Scientist: The target is lipoprotein LppE from Mycobacteriaceae: MRGAALWLPTAMAVVAASACSTPPSALGTRTAEVRIADGSAERFPVICNQYEWQWIIETPESDPGFTAIVNTGETVTAELVHLRGVDGFSGTFGRDVVGEGTARVDNGVFHISGTAFGGTEDDPAAMLDREFRISTDC

The starting minibinder is: SEARLARIKAMSKEDLEKYKEILKKLKDILKEAMDFWEDNGGSTDFLEDLFDEFDGHYEDAVEVLEAKQ

A model of the two together, with the target as the first chain:
């Protein structure tokens, strides 16, 4: 008479499923799309922090990922974009230092684009410039 | 990391000196941003990791330049 009473041990599996349902809104639902040169767009979760006219937009994971600093005021400017391992590229734009960068906000979407200076996984000894395009609805 | 150090070691002395100056100026951009947030009661944690990354690149560049003597 062993079949009916021993069937109940399966109740323990239910607990694990509850832990997997962490709400996306608690982790932030905002994303960015990033493209290097004419490569494929990659999607990243982002956290956007704002104090006054300055925005810090960054991925929770640093690699692959990015950090961007955007100032919003009478004009919208890109101050810094640092990319790590995006489509095999890591590089930096810094206003008046290296690369080129612009930013605009259009219908609630940040558009940050320019040219970053850095390197690729394919030729790690070489330094080069790559175009980047970032868009996010912060 | 290994790729970053390999890239720095492969640079000519002239190019590495230029790269070092770029890194110094990038650190200055981040320092200004962190000072702005701190002076206004904000956190600088989100920028500190990036600052430390640039500082690591800068220190590696200095070390490789010195080894050329």
């Amino acid at each position: 008479m062993r079949g009916a009473a021993l069937w109940l041990p399966t109740a323990m599996a239910v607990v694990a499923a509850s832990a997997c349902s962490t709400p996306p809104s608690a982790l932030g639902t905002r994303t960015a799309e990033v493209r290097i040169a004419d490569g494929s767009a990659e999607r990243f979760p982002v956290i956007c922090n704002q104090y006054e006219w300055q925005w810090i937009i960054e991925t929770p994971e640093s690699d692959p990922g990015f950090t961007a600093i955007v100032n919003t005021g009478e004009t919208v400017t890109a101050e810094l974009v640092h990319l790590r391992g995006v489509d095999g590229f890591s590089g930096t734009f810094g206003r008046d230092v290296v690369g080129e960068g612009t930013a605009r906000v259009d219908n609630g979407v940040f558009h940050i684009s320019g040219t970053a200076f850095g390197g690729t996984e394919d030729d790690p000894a070489a330094m080069l410039d790559r175009e980047f395009r970032i868009s996010t609805d912060c | 990391s290994e790729a970053r150090l390999a890239r720095i070691k492969a640079m000519s002395k002239e190019d590495l000196e230029k790269y070092k100056e770029i890194l110094k100026k990038l650190k200055d951009i981040l320092k200004e941003a962190m000072d702005f947030w701190e002076d206004n009661g904000g956190s600088t944690d989100f920028l500190e990791d990036l600052f430390d990354e640039f500082d690591g690149h800068y220190e590696d560049a200095v070390e490789v330049l010195e080894a050329k003597q």

Colleague: All structures and effects here are computed, and none is confirmed by experiment.

Scientist: The binder's Glu53, in helix 3, hydrogen-bonds to the target's His82 and forms a salt bridge with Arg84. Is predicted binding lower or higher after Glu53→Asp?

Colleague: Essentially the same. The shorter Asp loses both interactions and only grazes His82, so they appear dispensable here. The starting design remains the template.

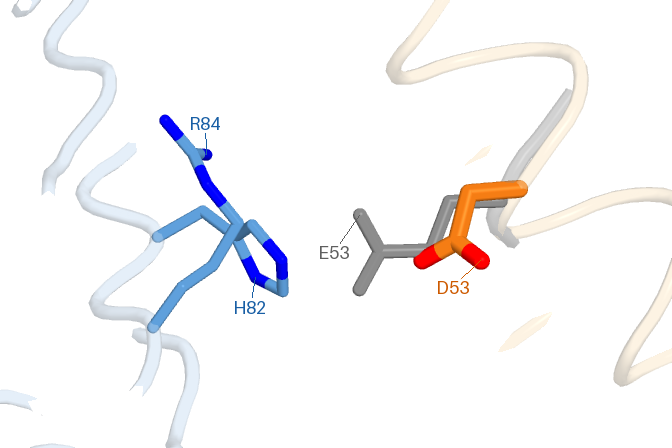
Glu53→Asp beside the target's His82 and Arg84, with the old side chain gray, the new one orange and target residues blue. These views use one predicted model apiece and draw its polar contacts as dashes; only those that persist from model to model count as bonds in the text.

Scientist: Phe36, in helix 2, lies against the target's Tyr51, Glu52, Trp53 and Gln54. With Phe36→Gln, does the modelled hold change?

Colleague: Yes, it weakens, so Phe stays. Gln merely brushes Gln54, and the binder's Asn40 loses a hydrogen bond to Tyr51. This partly aromatic patch probably needs a broad ring to cover it.

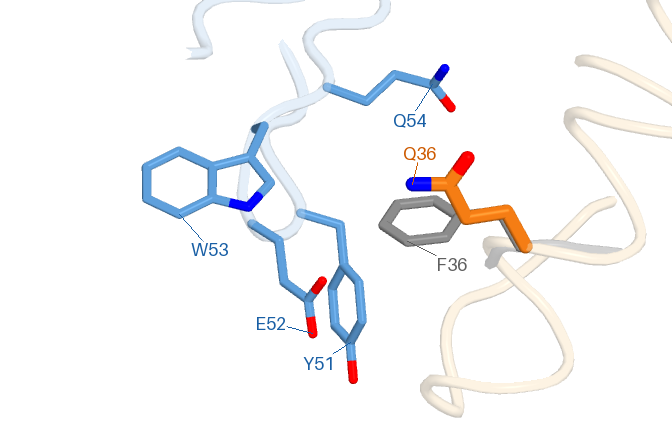
Phe36→Gln with the target's Tyr51, Glu52, Trp53 and Gln54.

Scientist: Ala10, in helix 1, touches the target's Ala125. Up, down or flat: predicted binding after Ala10→Trp?

Colleague: Flat, and the template stands. Trp makes no consistent contact with the target, so its extra surface seems to go unused.

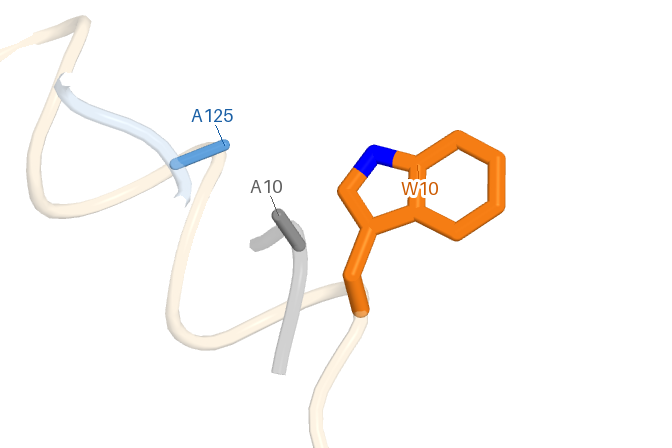
Ala10→Trp near the target's Ala125.

Scientist: Tyr19, in helix 2, meets the target's Phe117 and Met127, while Phe46, in helix 3, meets Ile56. Is Tyr19→Asn/Phe46→Val predicted to harm or help?

Colleague: Neither, so it is not adopted. Asn hardly reaches Met127, while Val keeps Ile56 and adds Glu58. Both rings may be expendable, or the effects may cancel.

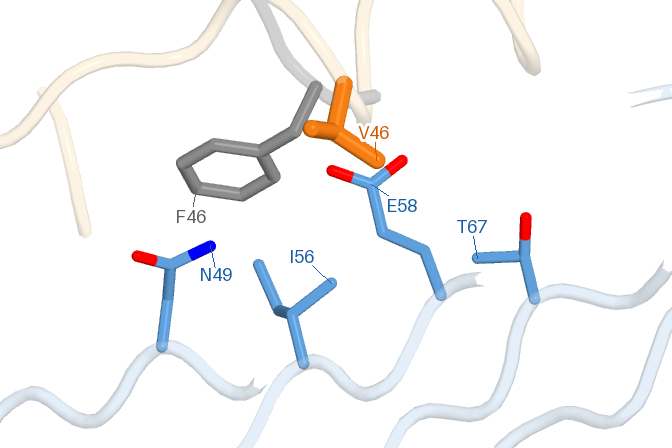
Phe46→Val among the target's Asn49, Ile56, Glu58 and Thr67.

Scientist: Phe54, in helix 3, rests on the target's His82. Would dropping Phe54→Leu mean missing a better predicted binder?

Colleague: No, it comes out about the same, and Phe stays. Leu scarcely touches His82, but it is still sizeable and hydrophobic, which may suffice in this template.

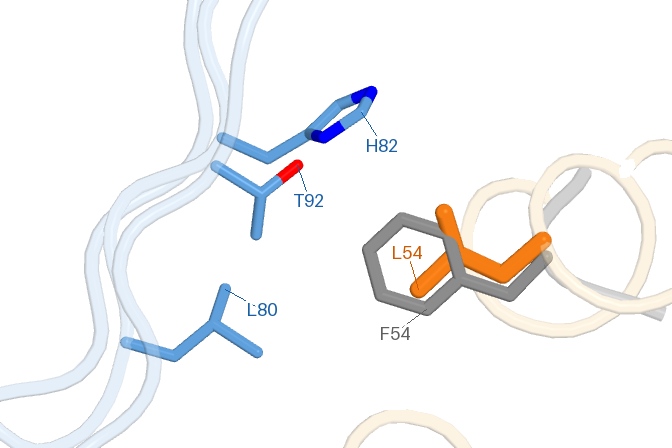
Phe54→Leu with the target's Leu80, His82 and Thr92.

Scientist: Ile22, in helix 2, contacts Val98 in a target loop. Is computed binding lower or higher after Ile22→Gln?

Colleague: Higher, and this becomes the template. Gln touches both Val97 and Val98, perhaps laying its longer, flexible chain along the valines with its amide toward water. The binder's Arg7, Leu26 and Phe54 also pick up the target's Ala126, Val98 and Thr92, respectively, so the gain may reflect a wider resettling.

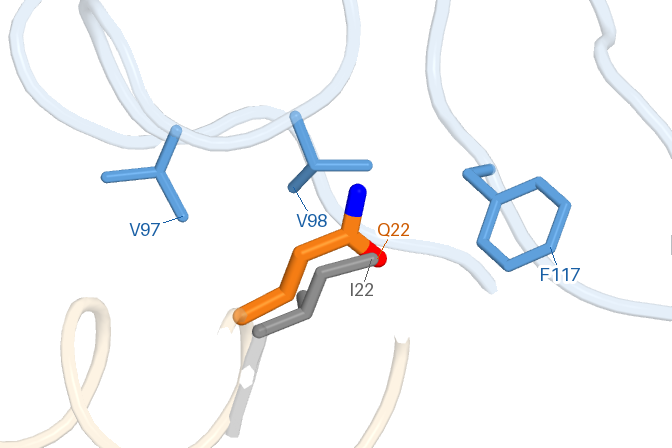
Ile22→Gln near the target's Val97, Val98 and Phe117.

Scientist: Arg7, in helix 1, packs against the target's Gly119 and Pro124 through Met127, hydrogen-bonding to the Pro124 backbone. Leu47, in helix 3, touches Ile56. Does Arg7→Lys/Leu47→Val change the predicted hold?

Colleague: Yes, it weakens greatly, and we keep the template. Val still meets Ile56, but Lys retains only Ala125, and the binder's Tyr19 leaves Phe117 and Met127. Arginine's flat, hydrogen-bonding tip probably fits this loop better than lysine's amine, though Val may share the blame.

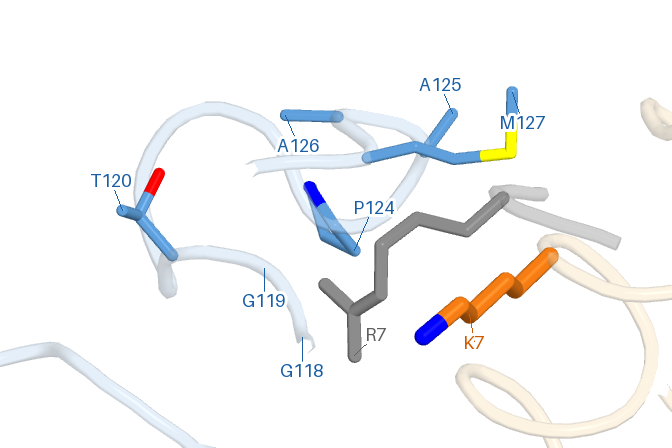
Arg7→Lys beside the target's Gly118 through Thr120 and Pro124 through Met127.

Scientist: The binder's Ala3 grazes the target's Pro124, Leu26 covers Thr92, Val97 and Val98, and Leu50 sits on Thr67 and His82. Up, down or flat for Ala3→Val/Leu26→Ile/Leu50→Arg?

Colleague: Far down in the prediction, so none carries forward. Val packs against Pro124, but Ile loses both valines. Arg forms a salt bridge with the target's Glu58, yet leaves His82 and approaches the positive Arg84. Lost packing and charge repulsion could each contribute.

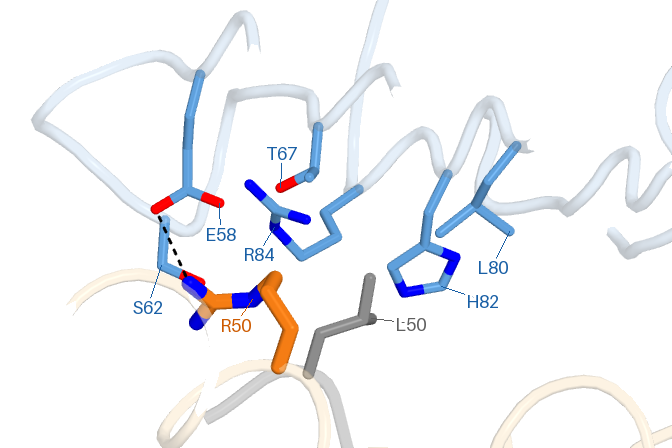
Leu50→Arg among the target's Glu58, Thr67, His82 and Arg84.

Scientist: In helix 2, Leu30 touches the target's Leu80, and Asn40 hydrogen-bonds to Tyr51. Is Leu30→Trp/Asn40→Met harmful or helpful?

Colleague: Very harmful in the prediction, and the template stands. The binder has no reliable placement, leaving no contacts to interpret. Trp might crowd the target's strands, and Met cannot replace an amide's hydrogen bonding, but the two effects are not separated.

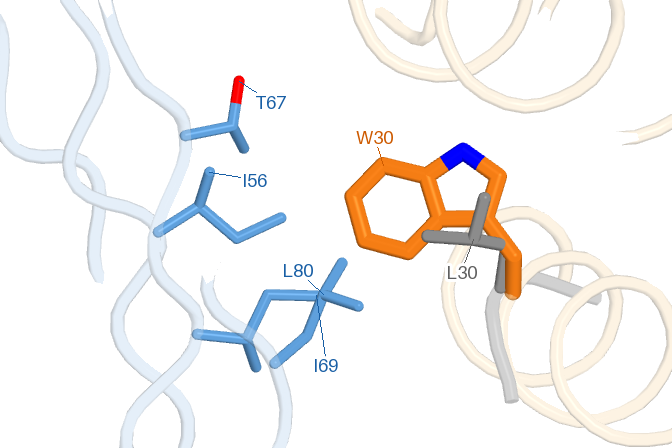
Leu30→Trp near the target's Ile56, Thr67, Ile69 and Leu80.

Scientist: Lys25, in helix 2, lies on the target's Val97, and Phe54 now meets His82 and Thr92. Would skipping Lys25→Phe/Phe54→Tyr mean missing a better binder?

Colleague: No, drop it; predicted binding falls sharply. Phe25 keeps Val97, and Tyr54 even adds hydrogen bonds to His82 and Thr92, so the contacts don't explain the fall. Burying a hydroxyl can cost more than its bonds repay, but either substitution could be responsible.

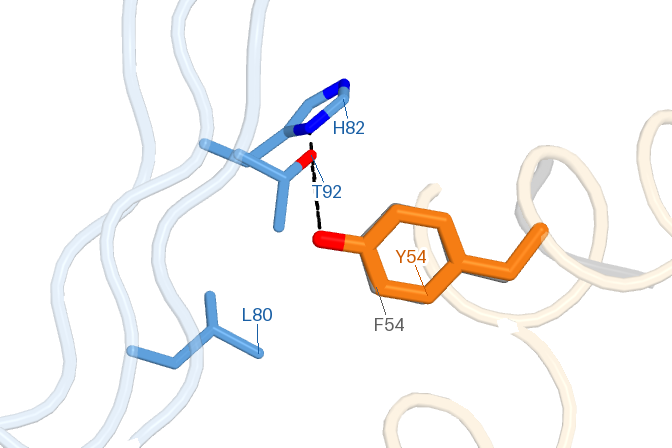
Phe54→Tyr with the target's Leu80, His82 and Thr92.

Scientist: Ala33, in helix 2, lightly touches the target's Gln54 and Ile69. With Phe54 still on His82 and Thr92, is predicted binding lower or higher after Ala33→Gly/Phe54→Val?

Colleague: Much lower, with no dependable bound arrangement, so both are discarded. Gly may loosen the helix, and Val may be too short to fill the ring's space.

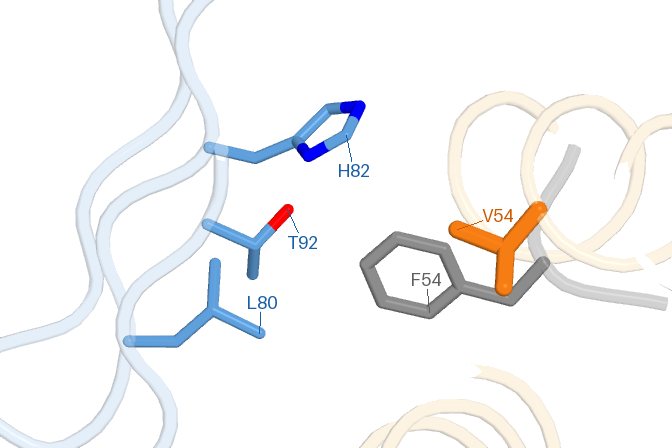
Phe54→Val near the target's Leu80, His82 and Thr92.

Scientist: Asp39, in helix 2, has no lasting contact with the target. Does Asp39→Asn alter the modelled hold?

Colleague: Not really, and the template is unchanged. Asn also stays clear of the target, so this charge seems to matter little.

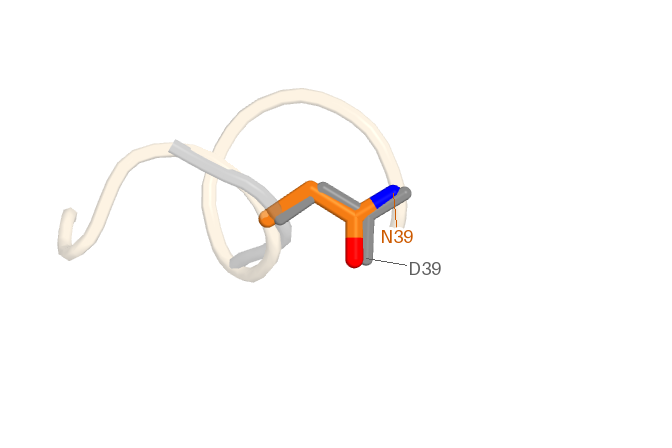
Asp39→Asn, with no target residue close enough to draw.

Scientist: Leu50 packs against the target's Thr67 and His82, and Glu53 pairs with His82 and Arg84. Up, down or flat after Leu50→Asn/Glu53→Lys?

Colleague: Predicted binding is far down and the placement is uncertain, so neither is kept. Asn gives up hydrophobic surface, while Lys would bring positive charge toward Arg84. Asp was tolerated at 53, but reversing the charge may cost more than losing the salt bridge.

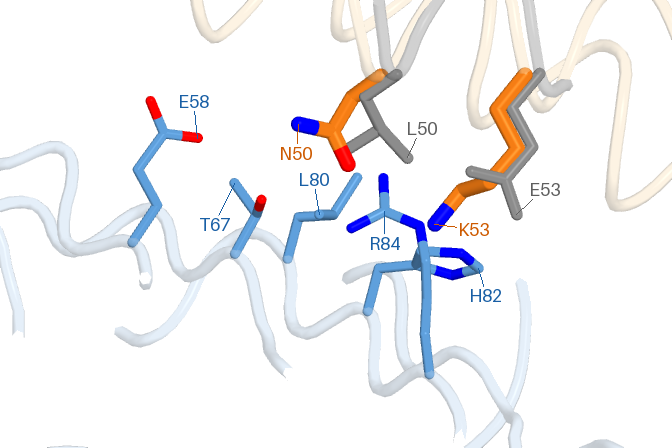
Leu50→Asn/Glu53→Lys laid onto the template's pose, near the target's Glu58, Thr67, His82 and Arg84.

Scientist: The binder's Ala3 just reaches the target's Pro124, Leu30 contacts Leu80, and Phe46 contacts Ile56. Is Ala3→Leu/Leu30→Val/Phe46→Ala harmful or helpful?

Colleague: Helpful in the prediction, making this the new template. Leu3 packs against Glu121 and Pro124, while Val30 and Ala46 barely meet the target. The binder's Ala10, Ile29 and Trp37 gain packing against Ala125, Leu80 and Gln54, respectively. Less bulk may let the helices settle while Leu3 covers the loop, but no substitution earns the credit alone.

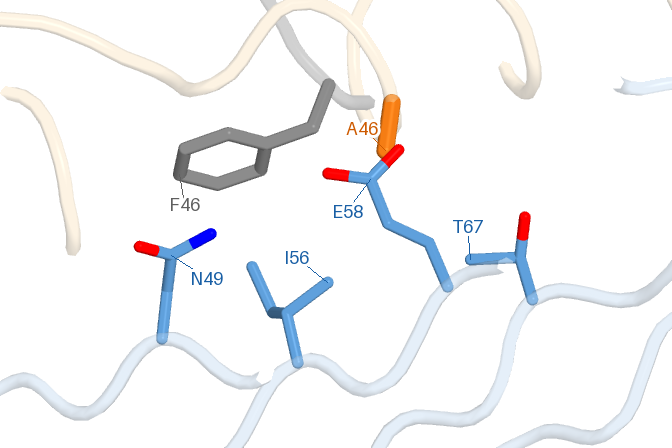
Phe46→Ala among the target's Asn49, Ile56, Glu58 and Thr67.

Scientist: Val30 skims the target's Leu80, and Phe54 now covers Leu80, His82 and Thr92. Would leaving out Val30→Ile/Phe54→Gln mean missing a better binder?

Colleague: No, drop it; predicted binding declines steeply. Ile30 packs against Leu80, but the binder's Ile29 loses that contact, and Gln54 only brushes His82. Removing the hydrophobic cover at 54 is a plausible cause, though it is not isolated.

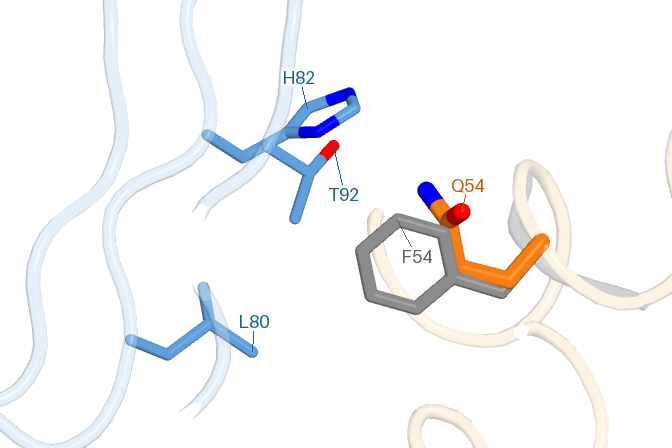
Phe54→Gln with the target's Leu80, His82 and Thr92.

Scientist: Ala6, in helix 1, grazes the target's Pro124, and Gly42, in a binder loop, makes no steady contact. Is predicted binding lower or higher after Ala6→Ile/Gly42→Gln?

Colleague: Higher, and both enter the template. Ile packs against Pro124 and Ala125, and Gln reaches the target's Tyr51. Each seems to cover surface that a tiny residue left open, though their shares are unknown.

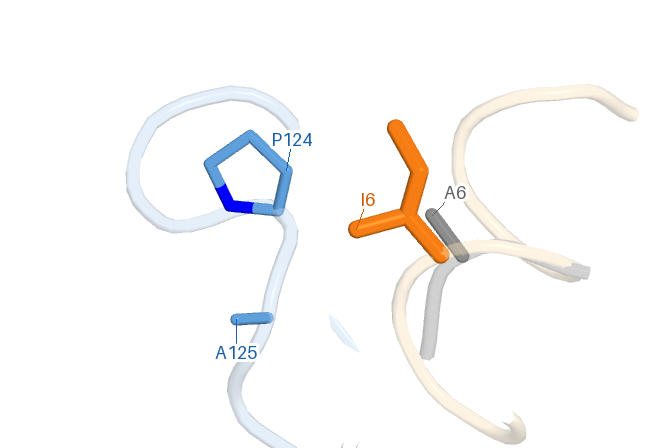
Ala6→Ile beside the target's Pro124 and Ala125.

Scientist: Arg7 now hydrogen-bonds to the target's backbone at Thr120 and Pro124. Glu53 still pairs with His82 and Arg84, and Phe54 covers Leu80, His82 and Thr92. Does Arg7→Ser/Glu53→Arg/Phe54→Leu change the modelled hold?

Colleague: Yes, it weakens drastically, with no trustworthy placement, so the template stays. Leu54 was tolerated in the starting design, which casts more suspicion on the others. Ser is probably too short to span the loop, and Arg53 would face the like-charged Arg84.

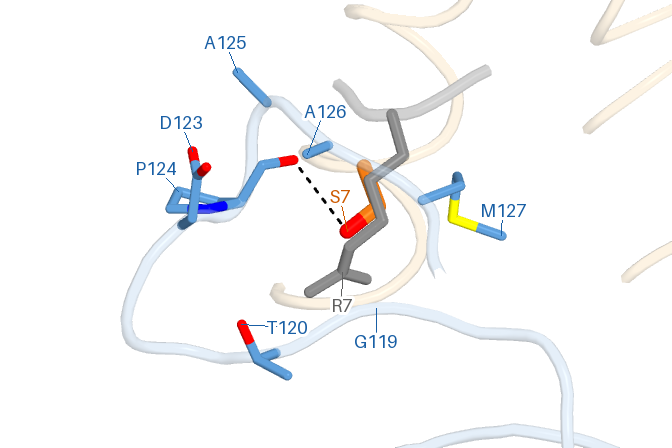
Arg7→Ser beside the target's Gly119, Thr120 and Asp123 through Met127.

Scientist: Which design is best overall?

Colleague: The one carrying Ala3→Leu/Ala6→Ile/Ile22→Gln/Leu30→Val/Gly42→Gln/Phe46→Ala. It is predicted to bind far better than the start, with a confidently modelled interface. Its sequence is: SELRLIRIKAMSKEDLEKYKEQLKKLKDIVKEAMDFWEDNGQSTDALEDLFDEFDGHYEDAVEVLEAKQ

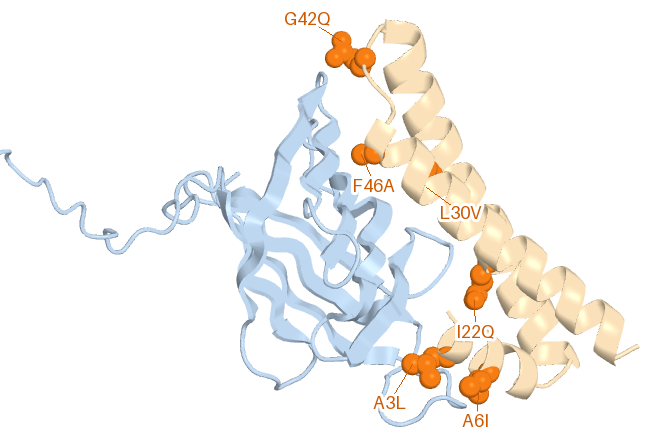
The final complex, with the target pale blue, the binder pale orange and side chains that differ from the start as orange spheres.

Scientist: So what does LppE want from a binder?

Colleague: The predictions favor broad packing across its strands and the loops beside them. In helix 1, that means Arg7 to engage the target's backbone at Thr120 and Pro124, with hydrophobic Leu3 and Ile6 against the same loop. In helix 2, Gln22 and Leu26 suit the target's Val97 and Val98. Aromatic Phe36 and Trp37 cover the region around the target's Tyr51, joined by Asn40's hydrogen bond and Gln42. In helix 3, the predictions favor hydrophobic Leu50 and Phe54 around the target's His82, with an acidic residue at 53. Small residues suffice at 30 and 46.

They disfavor trading the ring at 36 for Gln. They also caution against replacing Arg7, placing positive charge near the target's Arg84, adding great bulk at 30, or making 50 or 54 polar, although those warnings come from combined substitutions. An added hydrogen bond or salt bridge is no guarantee of better predicted binding.